The target was a HotDog ACOT-type domain-containing protein from Planctomycetia, with the sequence: MSEPTQPYIAVQVPMMPRDTNRHGTIFGGVLLSYIDLAGAITAQRELQLRGGNPKASFVTVAINRVEFKKPVLVGDVVRFETSVVRVGRTSMTVHIEVYAERGADTIHVTSAEGVFVGVDLSTPERKPVELFPKA

The starting design, a 67-residue minibinder, had the sequence: PAIVGEADSEAKARAAARSIHLALAEDGISTILYYKVNEDGEDYLVAFRFNEETKEAELISKRRLPQ

The site combined a strand surface on the target, including Thr60, Val61, Val115 and Val117, with two target loops, Gly88 to Thr90 and Pro124 to Pro128. The binder met it with its N-terminal loop, its first helix, and the loop and strand that followed. All structures and effects on binding described here were inferred by computation, not observed in experiments. Each variant was compared with the reference, the best design up to that point.

With S19F, in the binder's first helix, predicted binding was stronger than for the starting design. Serine had touched only the target's Pro128, whereas phenylalanine also lay against Glu125 and Lys127. Broader coverage of this loop may have outweighed losses elsewhere, including a backbone hydrogen bond from binder Glu6 to target Pro124. This variant became the reference.

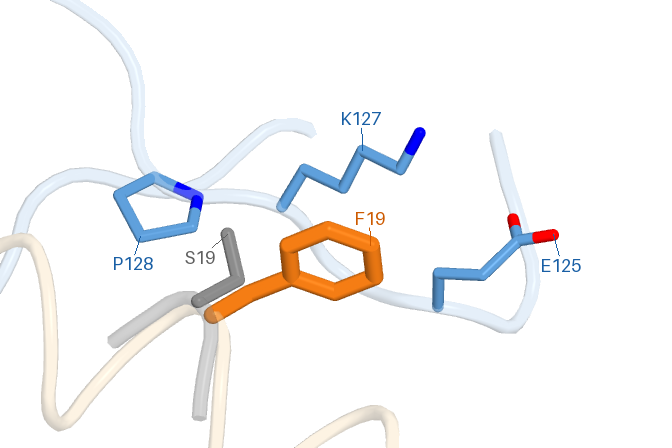
S19F is shown with the old side chain in gray, the new one in orange, and target Glu125, Lys127 and Pro128 in blue. Each close-up shows one of several predicted models, with close polar atoms joined by dashes; the text goes by what most predictions agree on, which may be fewer bonds.

L24F, further along the helix, was predicted to impair binding greatly. Leucine had rested on target Val61 and Val117, and the ring reached Ser91 and Val115 as well. However, binder Asp27 lost its hydrogen bond to the target's Ser91 backbone, and binder Ile29 left Val115, suggesting that the added bulk displaced its neighbors.

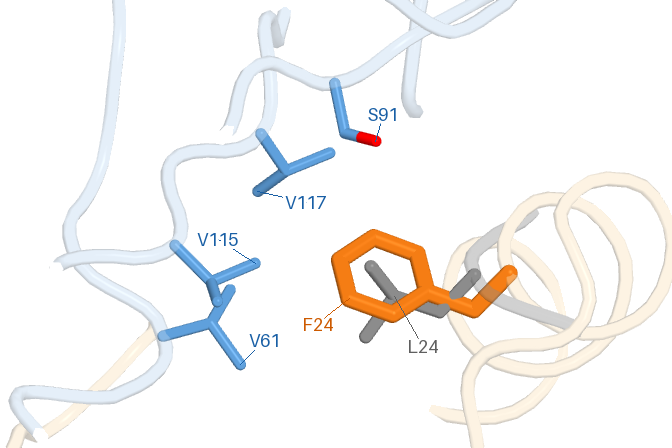
L24F is shown with target Val61, Ser91, Val115 and Val117.

The predicted effect of L24W was strongly negative. The binder could no longer be placed reliably on the target, so no new contacts could be assigned. Tryptophan was probably too large for the space leucine had filled against target Val61 and Val117.

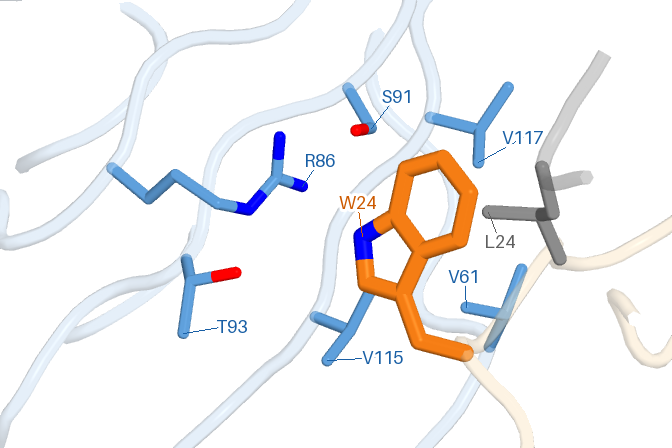
L24W is overlaid on the earlier design's pose, near target Val61, Val115 and Val117.

Pairing V4R in the N-terminal loop with A23V in the helix made predicted binding much weaker. Binder Val4 had touched target Val61 and formed a backbone hydrogen bond to Arg126, while binder Ala23 had fitted against target Thr90 and Pro128. No dependable complex emerged. Either a charge beside a nonpolar surface or a branched side chain in a tight space could have been responsible.

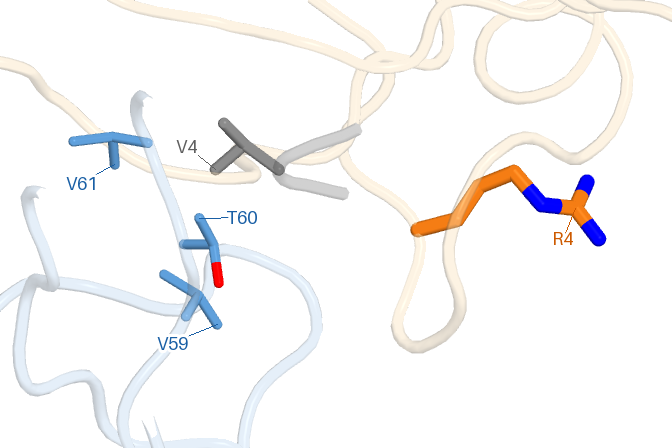
V4R is overlaid on the earlier design's pose, beside target Val59, Thr60 and Val61.

I29Y, in the loop after the helix, had a negative predicted effect. Isoleucine had lain against target Arg86 and Val115. Tyrosine kept the Val115 contact and formed a hydrogen bond to target Asn64, but this apparently did not make up for the lost packing against Arg86.

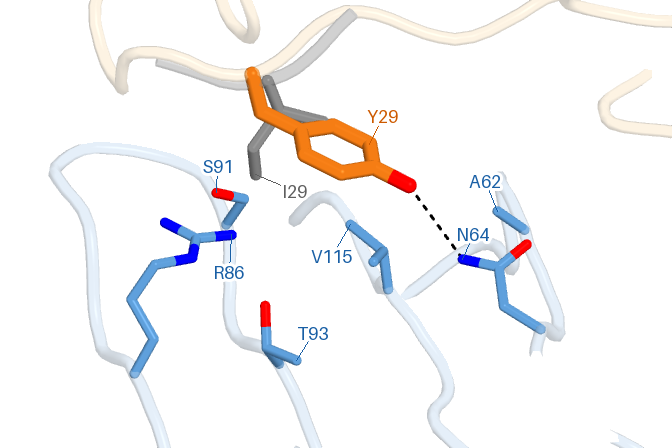
I29Y is shown with target residues including Asn64, Arg86 and Val115.

Predicted binding was far weaker with the helix substitution D27N. Aspartate had nestled against target Gly88 and Arg89, making hydrogen bonds to the backbone of Arg89, Thr90 and Ser91 and to both hydroxyl groups. With asparagine, the binder's position became uncertain. The two residues are similar in size, so this cluster of donors probably needed a charged carboxylate, in which both oxygens accept hydrogen bonds.

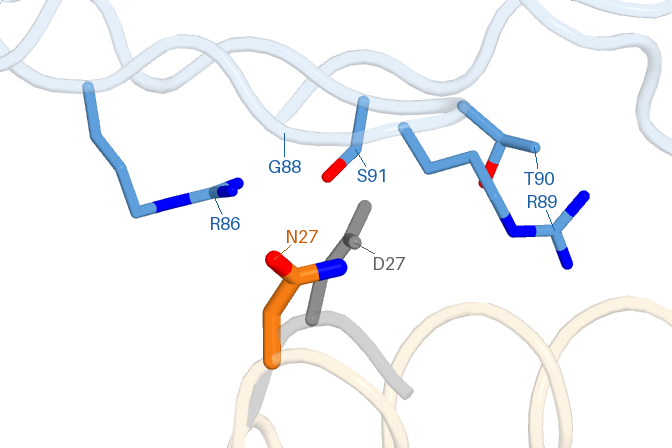
D27N is shown with target Arg86, Gly88, Arg89, Thr90 and Ser91.

Together, L24F and I29M were predicted to impair binding severely. The original side chains had between them covered target Val61, Val115 and Val117, and the variant gave no trustworthy arrangement. A flexible methionine nearby thus failed to rescue the phenylalanine, although its own effect could not be separated.

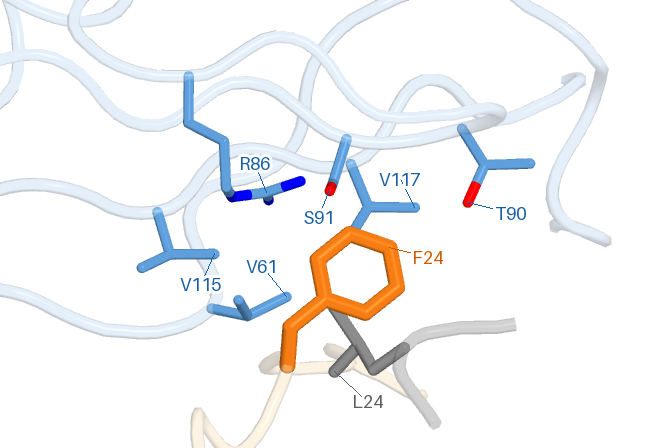
L24F is overlaid on the earlier design's pose, near target Val61, Ser91, Val115 and Val117.

For I29Q, the predicted effect was strongly negative, and the model settled on no clear binding mode. Glutamine put a polar amide where isoleucine had met target Arg86 and Val115. Taken with the tyrosine result, this suggested a preference for a compact hydrocarbon side chain.

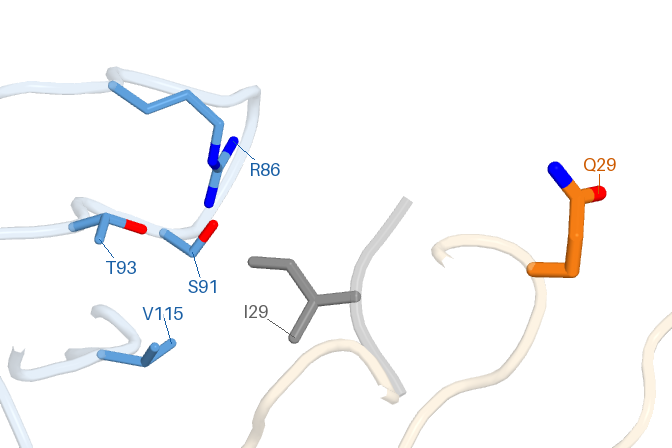
I29Q is overlaid on the earlier design's pose, with target Arg86, Ser91, Thr93 and Val115.

L33V, in the binder's first strand, gave weaker predicted binding. Leucine had reached target Val61, but valine, shorter by one carbon, made no lasting contact, and binder Leu24 also lost touch with Val61. Backbone hydrogen bonds gained between binder Glu6 and target Pro124 and Glu125 apparently could not offset this reduced coverage.

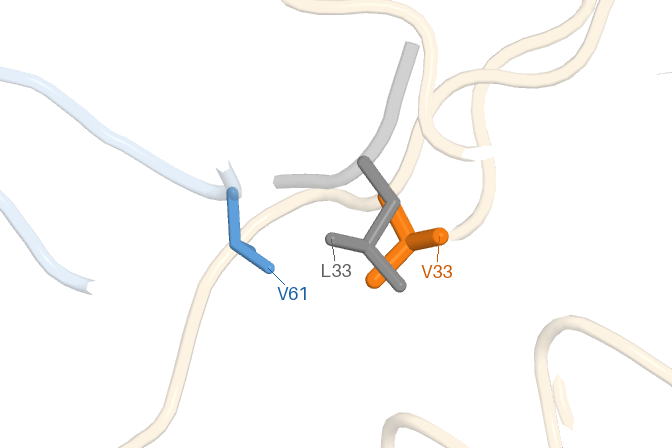
L33V is shown with target Val61.

The combination of A2I and F19E was predicted to impair binding. In the N-terminal loop, isoleucine kept alanine's contact with target Thr60 and added Ile63. Glutamate stayed against target Lys127 and Pro128 but lost Glu125, perhaps through charge repulsion. Binder Asp27 also gained a salt bridge to target Arg86 while losing its hydrogen bond to the Thr90 backbone. Neither substitution could be blamed alone.

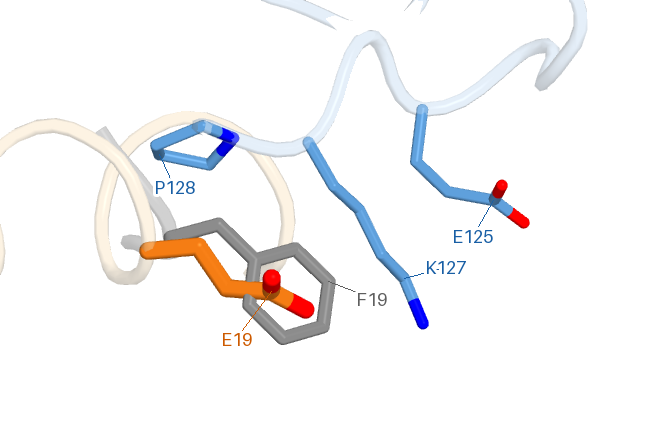
F19E is shown with target Glu125, Lys127 and Pro128.

A2P with F19S had a positive predicted effect, and this variant became the reference. Proline added target Ala62 to the Thr60 contact, and binder Thr31 regained target Val61, while the restored serine only grazed target Pro128. Because F19S undid the earlier substitution, A2P alone accounted for the advantage over the starting design. Its ring may have stiffened the binder's loop while fitting closely against the target strand.

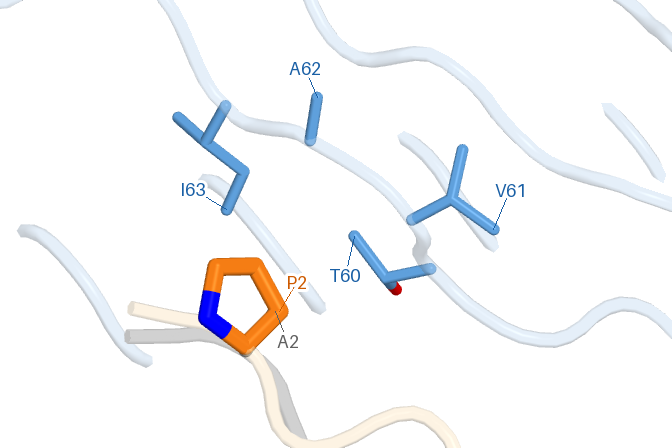
A2P is shown with target Thr60, Val61, Ala62 and Ile63.

A7Y, also in the N-terminal loop, was predicted to improve binding. Alanine had made no consistent contact, whereas tyrosine formed a hydrogen bond to the backbone of target Pro124. Its length and hydroxyl group probably supplied an extra attachment at the edge of the site, although binder Thr31 lost target Val61. The new reference carried both A2P and A7Y.

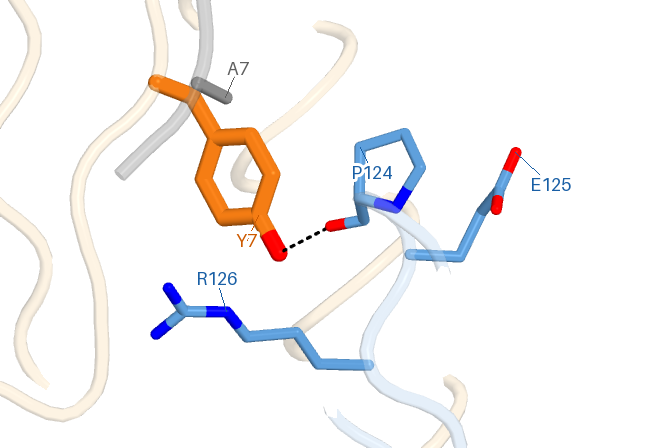
A7Y is shown with target Pro124, Glu125 and Arg126.

With P2R, predicted binding was weaker. Arginine retained target Thr60 and formed a salt bridge with Asp36, but gave up Ala62. An ion pair made by a long, flexible side chain may have been worth less than proline's rigidity and close fit.

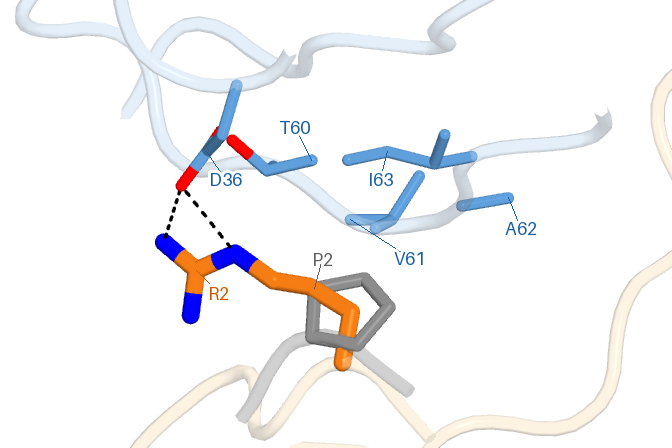
P2R is shown with target residues including Asp36, Thr60 and Ala62.

L33R had a large negative predicted effect. Leucine had covered target Val61, and with arginine no credible placement of the binder was found. A charged group was presumably poorly suited to this nonpolar patch.

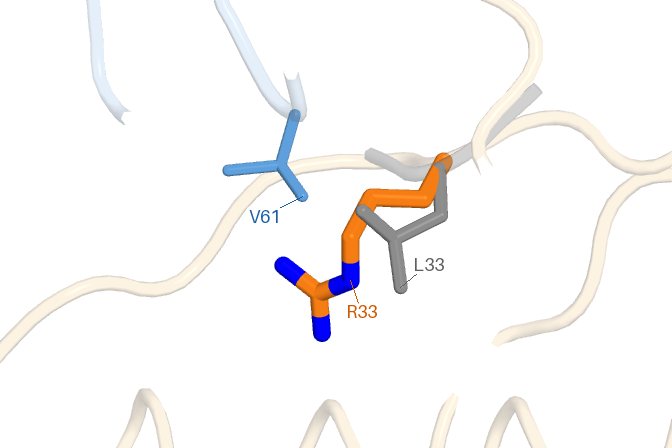
L33R is shown with target Val61.

P2W was predicted to impair binding. Tryptophan spread across target Leu32, Asp36, Thr60 and Ile63 and formed a hydrogen bond to the Thr60 backbone, but lacked proline's contact with Ala62. Binder Ala23 also separated from target Thr90, and binder Ile29 from target Val115. Accommodating the large ring at the edge may therefore have loosened the center.

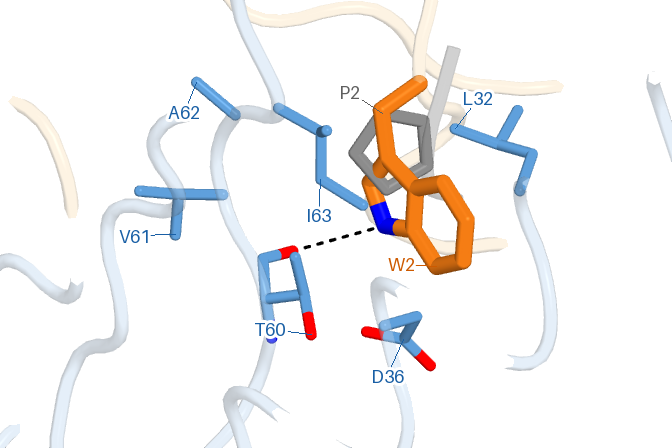
P2W is shown with target residues including Leu32, Asp36, Thr60 and Ile63.

When V4P and Y7M were introduced together, predicted binding was much weaker. Binder residue 4 shifted from target Val61 to Val59. Methionine, lacking tyrosine's hydroxyl, lost the hydrogen bond and merely brushed target Pro124 and Glu125. Both changes could have loosened the N-terminal loop's hold, and their shares remained unresolved.

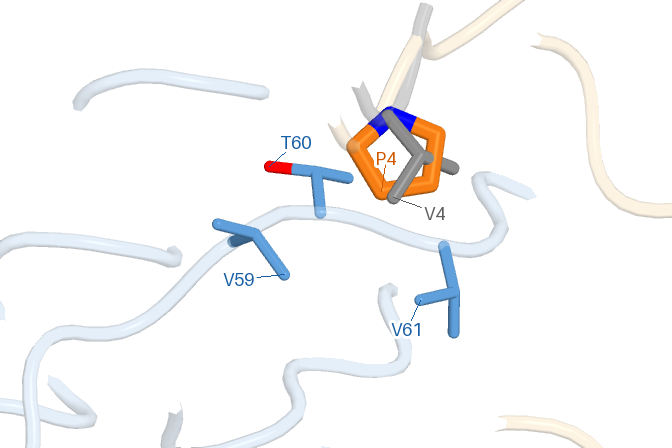
V4P is shown with target Val59, Thr60 and Val61.

The predicted effect of L24Q with L33M was strongly negative. Methionine preserved the contact with target Val61, but glutamine only skimmed Val61, Val115 and Val117. Binder Asp27 gained a salt bridge to target Arg86 yet lost part of its hydrogen-bond network. A polar residue among the valines was a plausible cause, though neither substitution was tested alone.

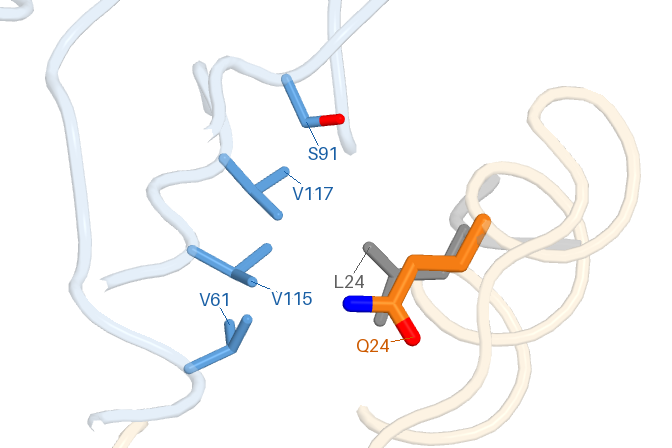
L24Q is shown with target Val61, Ser91, Val115 and Val117.

The best design overall differed from the start by A2P and A7Y, and its predicted binding was much stronger, with a confidently modelled interface. Its sequence was: PPIVGEYDSEAKARAAARSIHLALAEDGISTILYYKVNEDGEDYLVAFRFNEETKEAELISKRRLPQ

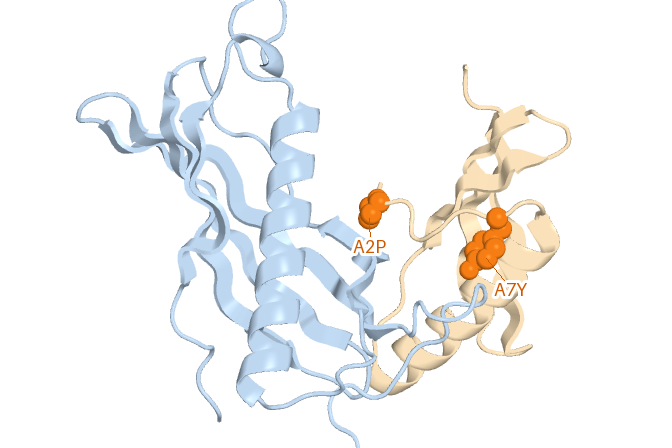
The final complex is shown with the target in pale blue, the binder in pale orange, and the side chains introduced by A2P and A7Y as orange spheres.

Against this target, the predictions favored a closely fitted nonpolar core beside a charged anchor. The anchor was binder Asp27, hydrogen-bonded to target Arg89 through Ser91, where even asparagine was not tolerated. The core called for medium-sized aliphatic side chains, with binder Leu24, Ile29 and Leu33 covering target Val61, Val115 and Val117. Binder Val4 and Ala23 also seemed worth keeping, though each was changed only alongside another residue.

At the edges, the predictions favored proline at binder position 2, against target Thr60 and Ala62, and tyrosine at position 7, reaching the target's Pro124 backbone. Phenylalanine at binder position 19 was favorable on its own, but the best design did without it. The changes to avoid were aromatic or polar side chains at binder positions 24 and 29, a shorter or charged one at 33, loss of the carboxylate at 27, and large residues at 2 that gained peripheral contacts at the expense of the existing fit.